# Substitutions in a minibinder against CyaY

The target is the iron-sulfur cluster assembly protein CyaY from Alphaproteobacteria.

Target sequence: MHHSSLDQPPASRSSDPGTRKMTQPLDDSAFDAYAEATLQHLAERIEAALADADIDRQGPVMTITLEDDRQFVLNKHGPTHQLWLASPISGAGHYAWSGTSWLNTRGGGDLTAQLAQDLTAAVGHAVDLD

Starting binder: MSEEEREKFVRAFREIFEAMEKQGDDVEDIIMVLLLYIKQFYPKISFSDFFKIAEKLAKHAEKEGYDFEELMNLALKYAERIEKELNEEEEQQ

Folding the sequences together gives this model.
Amino acid sequence: MHHSSLDQPPASRSSDPGTRKMTQPLDDSAFDAYAEATLQHLAERIEAALADADIDRQGPVMTITLEDDRQFVLNKHGPTHQLWLASPISGAGHYAWSGTSWLNTRGGGDLTAQLAQDLTAAVGHAVDLD
Amino acid sequence: MSEEEREKFVRAFREIFEAMEKQGDDVEDIIMVLLLYIKQFYPKISFSDFFKIAEKLAKHAEKEGYDFEELMNLALKYAERIEKELNEEEEQQ
């Protein structure tokens, strides 16, 4: 006998659907903490890999400005618990926490890989953000 | 700030705008990025006021369509109006 997280034989349930709903408010705080740690980590790795890049933070927004003035924008989007990337290379990407990484909600991989790929294309040499 | 610096930011956003259009991104995403971009020129304007501008731009775009110049000009017009009002309030204090 198996259960999905939401729907059990109607007779039960104390646990599965209620647990999911209960964790949504707690997920706001966890989202913000994970998103902030991710932005801080990416900023540190970009500064190490690209000495001439400028990184600015304004509230939930991080802007990465390259030496040629191109810009990438990362935004903590609280209402959806996502990180949003706007890239002059790949356009917009919306990333949700999978439990281990930030994965594109429309497929196509994780945030760190996409940003590294875009920065590599923009600067013309490999950029490693891991 | 300077006209030269503003032109550089506008050019940077145009590249993002073109990539987002090519990918077929929603106009709401485009408007959000536009407003995050121009906030650099208007640091006194709160994010709350910028989000109100985003709603106005989105309604305009859905009713009448949009292009880069139209969205940029409207966003700047709203932002300049708000900055002027904020400066006038500051002078009264």

Every structure and binding effect here is a model's prediction, and none is an experimental finding.

## I16T+M20N+Q23T

Note on I16T+M20N+Q23T: predicted binding goes down sharply. On the binder's first helix, I16 rests against target A86 and P88, M20 covers target G91 and A92, and Q23 hydrogen-bonds to the A92 backbone. The mutant has no reliable placement. Making hydrophobic contacts polar while shortening the glutamine probably undermines this face, though the effects can't be separated.

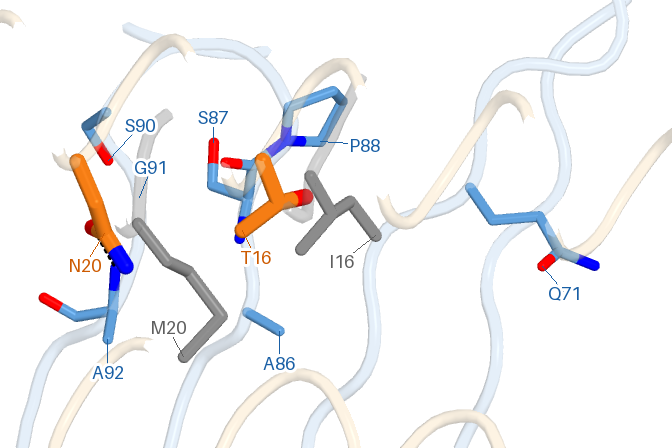
I16T and M20N near target A86, P88, G91 and A92, with old side chains gray, new ones orange and target residues blue. In every panel, a dashed line is a polar contact in that particular model; some don't hold up in repeat predictions, and the text doesn't count them.

## I16R

What I16R produces is much weaker predicted binding, with no dependable docking position. Arginine is long and charged, so it likely suits the nonpolar patch at target A86 and P88 far less well than isoleucine.

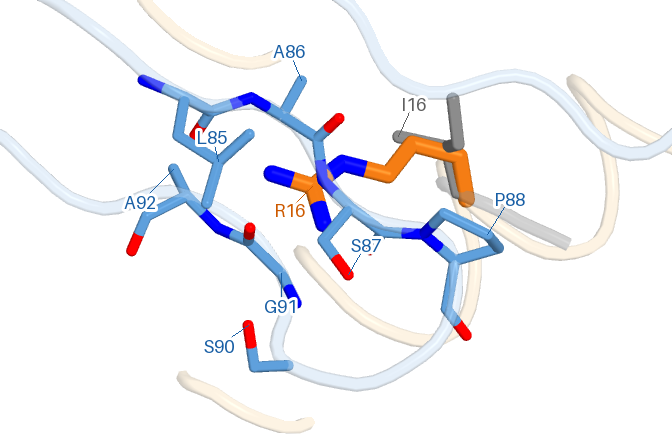
I16R laid onto the earlier design's pose, beside target A86, S87 and P88.

## A12L

Predicted affinity after A12L: greatly reduced. The binder's A12, in helix 1, touches target Q71, whereas the leucine mutant can't be placed with confidence. A branched, greasy side chain may be a poor match for this polar part of the target.

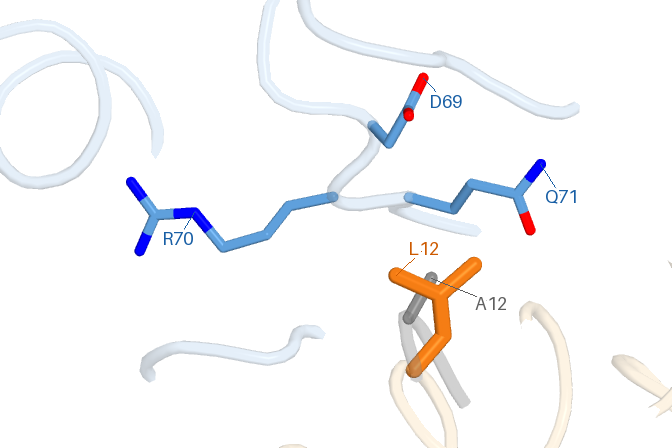
A12L next to target D69, R70 and Q71.

## K8N

Note on K8N: modelled binding drops steeply. K8, early in helix 1, forms a salt bridge with target D69. Asparagine is shorter and neutral, and the binder's position becomes uncertain, which suggests that positive charge near D69 matters.

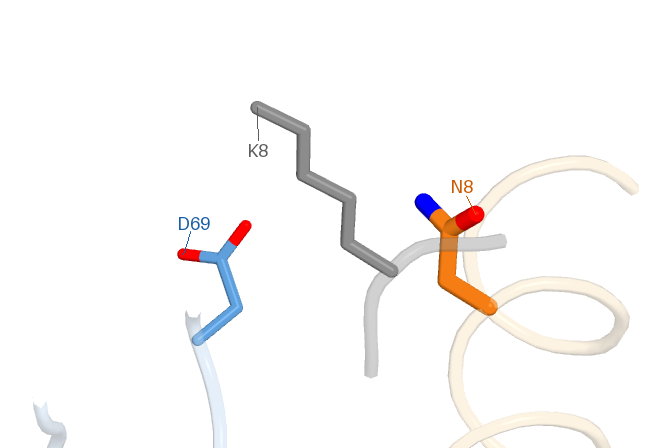
K8N and target D69.

## F9Y+A12R

F9Y+A12R produces far weaker predicted binding. Binder F9 and A12 both lie against target Q71 in the starting design, and no convincing complex emerges once both are enlarged. The added hydroxyl, the arginine or their combination could be responsible.

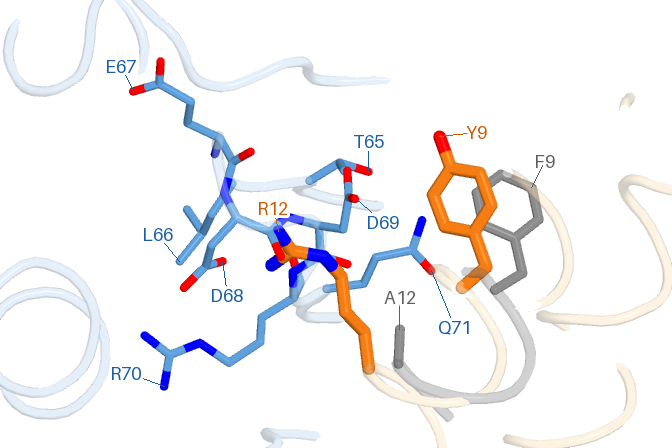
A12R and F9Y laid onto the earlier design's pose, near target D69, R70 and Q71.

## F9V+I16L+D25T

Expected affinity after F9V+I16L+D25T: much reduced, with no trustworthy pose. The mutant removes the ring against target Q71 and moves the branch of the side chain facing target A86 and P88. It also replaces D25, in the loop after binder helix 1, which hydrogen-bonds to the target's A92 backbone and pairs with R106. Any of these could hurt.

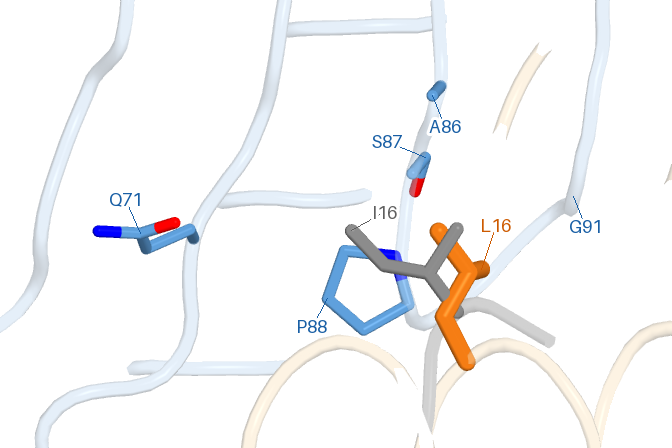
I16L among target Q71, A86 and P88.

## D25E+D29V

Note on D25E+D29V: computed binding falls a long way, and the docking is unresolved. Glutamate keeps the charge of binder D25 but may overshoot target A92. Valine can't reproduce the hydrogen bond that D29, in binder helix 2, makes to target H94.

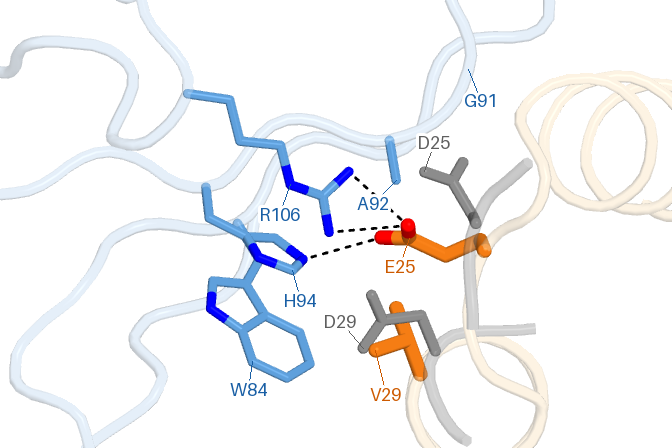
D25E and D29V near target A92, H94 and R106.

## A12K+E15I+F47M

With A12K+E15I+F47M, the result is much weaker predicted binding. Beforehand, A12 and E15 on binder helix 1 touch target Q71 and R70 respectively, and F47 on helix 3 leans on target P60 and V61. The mutant lacks a credible pose, so the contacts can't identify the costly substitution.

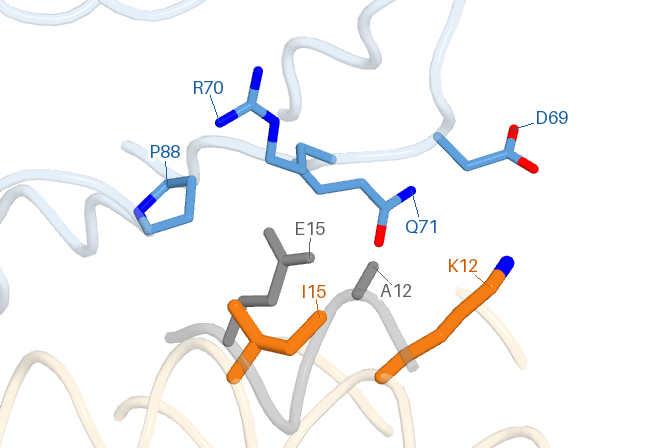
E15I and A12K beside target D69, R70, Q71 and P88.

## F9A+D29N

Predicted affinity after F9A+D29N: sharply reduced. Alanine strips away the binder ring that meets target Q71, and asparagine removes the charge facing target H94, although it can still hydrogen-bond. Either loss might explain why no clear binding mode survives.

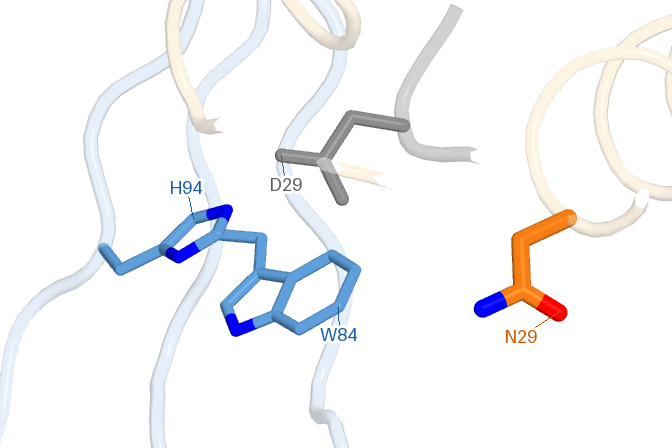
D29N laid onto the earlier design's pose, with target W84 and H94.

## D25A+D29I+Y37H

Note on D25A+D29I+Y37H: expected binding goes far down, and the placement is unreliable. The binder loses the carboxylates serving target A92, R106 and H94. In helix 2, histidine also replaces Y37, which hydrogen-bonds to target Q71 and lies across Q71 and V73. Giving up so much polar pairing plausibly contributes.

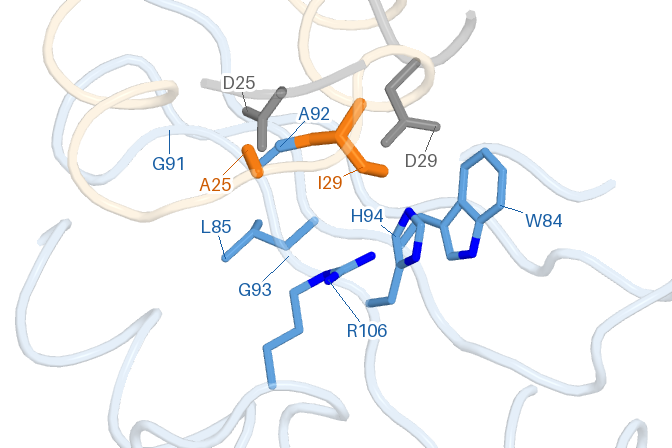
D29I and D25A near target A92, H94 and R106.

## Y37F+F47T

What Y37F+F47T produces is tighter predicted binding. Binder F37 still covers target Q71 and V73, without the tyrosine's hydrogen bond. T47 has no lasting contact, whereas F47 reached target P60 and V61. Lost contacts don't explain a gain, but they suggest that the hydroxyl at 37 and the ring at 47 are dispensable. Both substitutions carry forward into the best design so far.

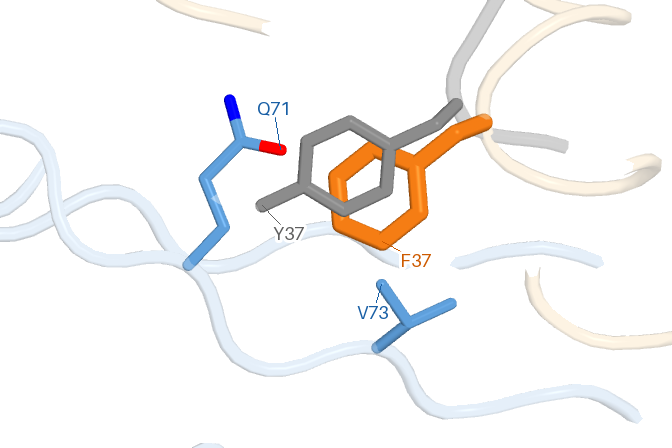
Y37F against target Q71 and V73.

## E15D+A19H

Modelled affinity after E15D+A19H: far below the best design so far. In binder helix 1, E15 touches target R70 and A19 sits against target P88. Aspartate has less reach and histidine may crowd the proline's loop, but the mutant's pose is too uncertain to tell which matters.

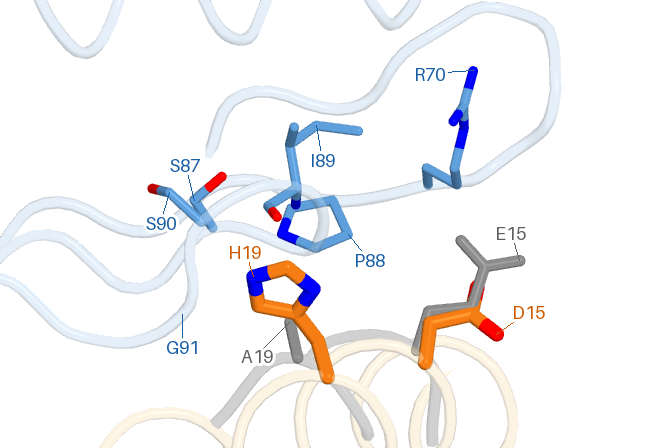
A19H and E15D near target R70, P88 and I89.

## A12R

Note on A12R: predicted binding goes up. Binder R12 keeps alanine's contact with target Q71 and adds a salt bridge to target D69. Binder K8 lets go of D69, and F37 of Q71, so arginine seems to take over the charge pairing. The earlier result with F9Y+A12R may therefore reflect F9Y or the absence of Y37F+F47T. A12R joins the best design so far.

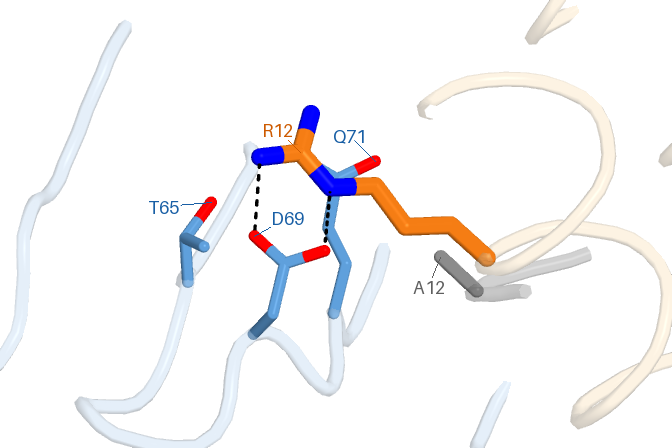
A12R with target T65, D69 and Q71.

## D25F

D25F produces much weaker computed binding, without a well-defined complex. Here the binder's D25 hydrogen-bonds to the backbone of target A92, which a phenyl ring cannot do. Since this substitution comes alone, it is the clearest sign that the loop needs its small polar side chain.

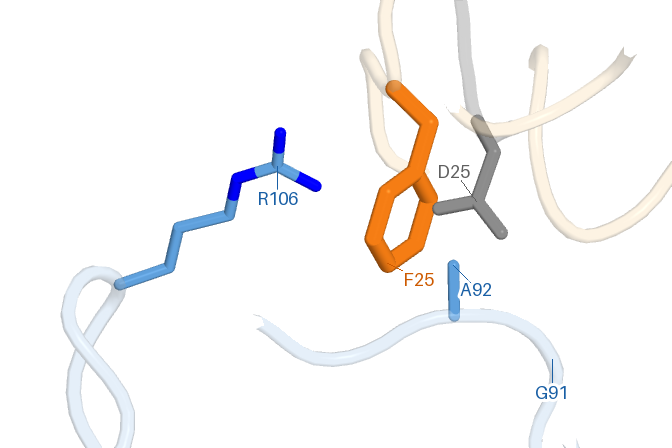
D25F beside target G91, A92 and R106.

## D29Y

Predicted affinity after D29Y: greatly reduced. A bulky, neutral ring replaces the binder carboxylate that hydrogen-bonds to target H94, and the mutant finds no secure position. Both size and charge may count here.

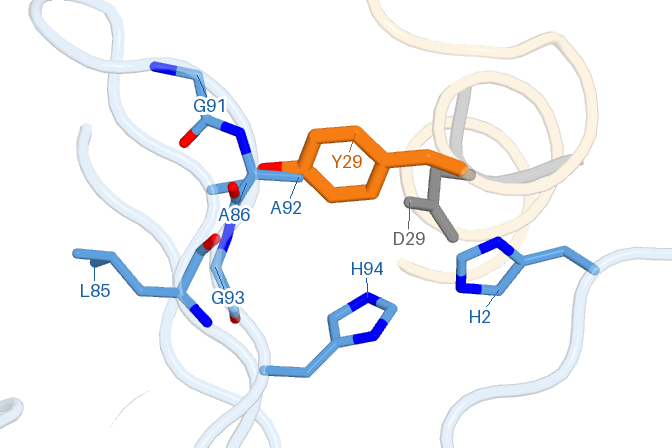
D29Y laid onto the earlier design's pose, near target A92, G93 and H94.

## A19E+Q23L

Note on A19E+Q23L: modelled binding falls heavily, leaving the pose in doubt. Glutamate puts a charge where binder A19 meets target P88. Leucine can't make the hydrogen bonds that binder Q23 now forms with the backbone of target S90 and A92. Both look like chemical mismatches, though neither is tested alone.

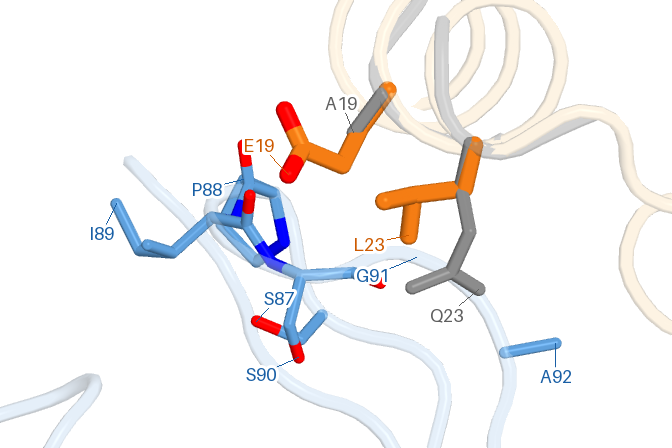
A19E and Q23L laid onto the earlier design's pose, along target P88, S90 and A92.

## I16V+M32N

The product of I16V+M32N is tighter predicted binding. Binder V16 keeps isoleucine's contacts with target A86, S87 and P88, and N32, in helix 2, stays against target W84 as methionine did. Elsewhere, binder F37 regains target Q71 and binder Q40 reaches target T63. Smaller side chains may let the helices settle closer, though the credit can't be divided. This mutant becomes the best design so far.

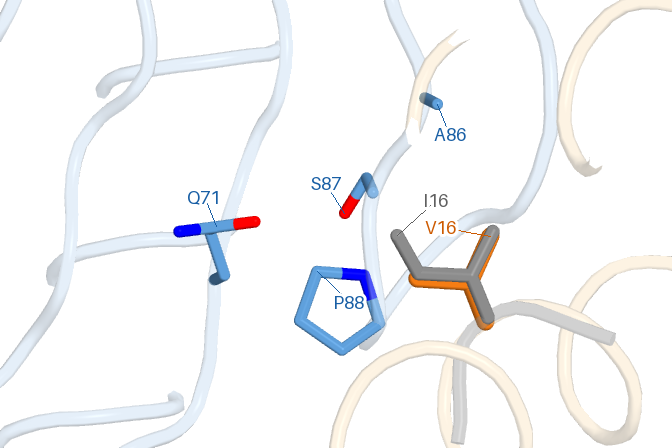
I16V against target A86, S87 and P88.

## E15P+K39R+F51Y

Expected affinity after E15P+K39R+F51Y: improved. In binder helix 1, P15 meets target P88 where E15 touched R70, and binder A19 gives up its P88 contact. In helix 2, K39 had a backbone hydrogen bond to target Q58, while R39 lies along target P60 and V61. In helix 3, F51 had no persistent contact, while Y51 rests on target H77 and P79. Binder R12 also nestles against target D69.

Proline often strains a helix, but the added contact with the target's rings may outweigh that. No substitution is isolated, and all three are kept in the best design so far.

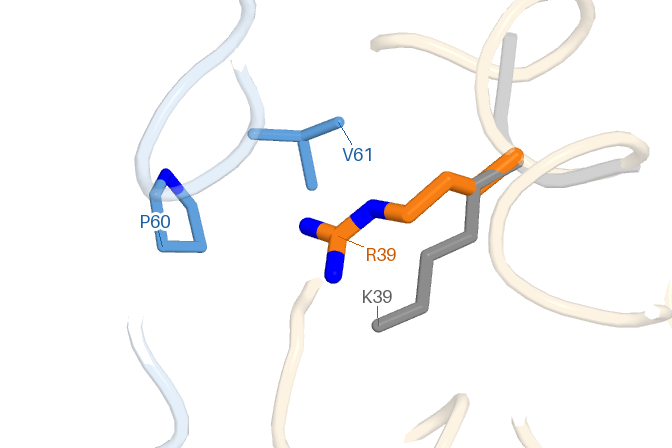
K39R alongside target P60 and V61.

## I82A

Note on I82A: predicted binding stays about the same. Position 82, in binder helix 4, makes no sustained target contact as either isoleucine or alanine, which likely explains the indifference. Binder R39 loses touch with target P60, at no evident cost. The substitution is not carried forward.

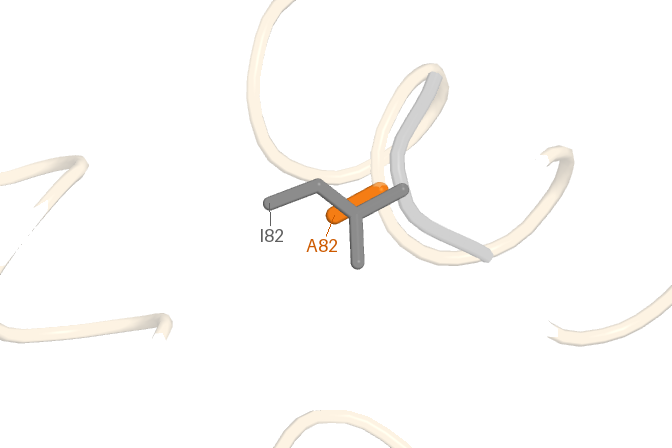
I82A, with no target residue close enough to be drawn.

## The best design overall

The best design carries A12R+E15P+I16V+M32N+Y37F+K39R+F47T+F51Y. It is predicted to bind far better than the starting design, and its interface is modelled with confidence.

Final binder: MSEEEREKFVRRFRPVFEAMEKQGDDVEDIINVLLLFIRQFYPKISTSDFYKIAEKLAKHAEKEGYDFEELMNLALKYAERIEKELNEEEEQQ

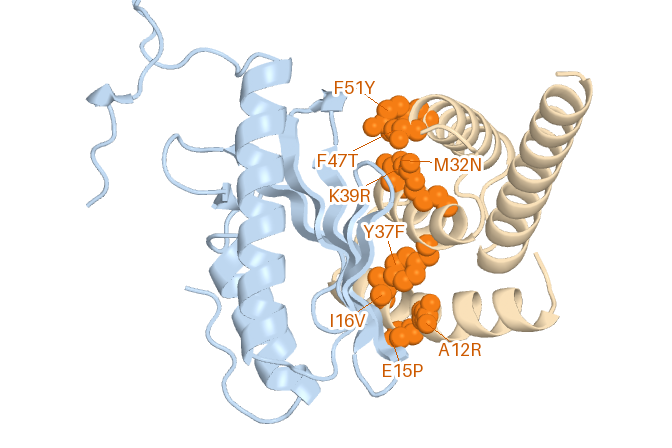
The whole final complex, with the target pale blue, the binder pale orange and side chains that differ from the start as orange spheres.

## What CyaY wants from a binder

The predictions favor positive charge facing target D69. In the best design, binder R11 and R12 both form salt bridges there, and R12 also covers target Q71. A12R is the only gain traceable to a single substitution, and it appears with F9, F37 and T47 in place. Leucine at 12 and asparagine at 8 each fare badly in the starting design.

From target A86 to A92, the predictions favor nonpolar side chains: compact P15 and V16 on the binder around the target's P88, and binder M20 over G91 and A92. Avoid arginine at 16. Bulk or charge at 19 is suspect too, as is replacing F9, although that evidence comes only from combined substitutions.

Next to that patch, the favored contacts are polar. Binder Q23 and D25 hydrogen-bond to the target backbone, and binder D29 engages target H94 and R106. Every mutant altering one of these is predicted to bind far worse, including those with aromatic rings alone at 25 or 29 and the combinations containing conservative D25E or D29N.

Binder helix 2 lies across the target's strands, with N32 at W84, V33 at A86, L36 at V73 and N75, F37 at Q71 and V73, and Q40 at T63 and Q71. Binder R39 and Y51 extend the interface to target P60 and V61 and to H77 and P79, respectively. Here the predictions favor mostly uncharged side chains fitted closely to the strands, with a long or aromatic one reaching each outlying proline.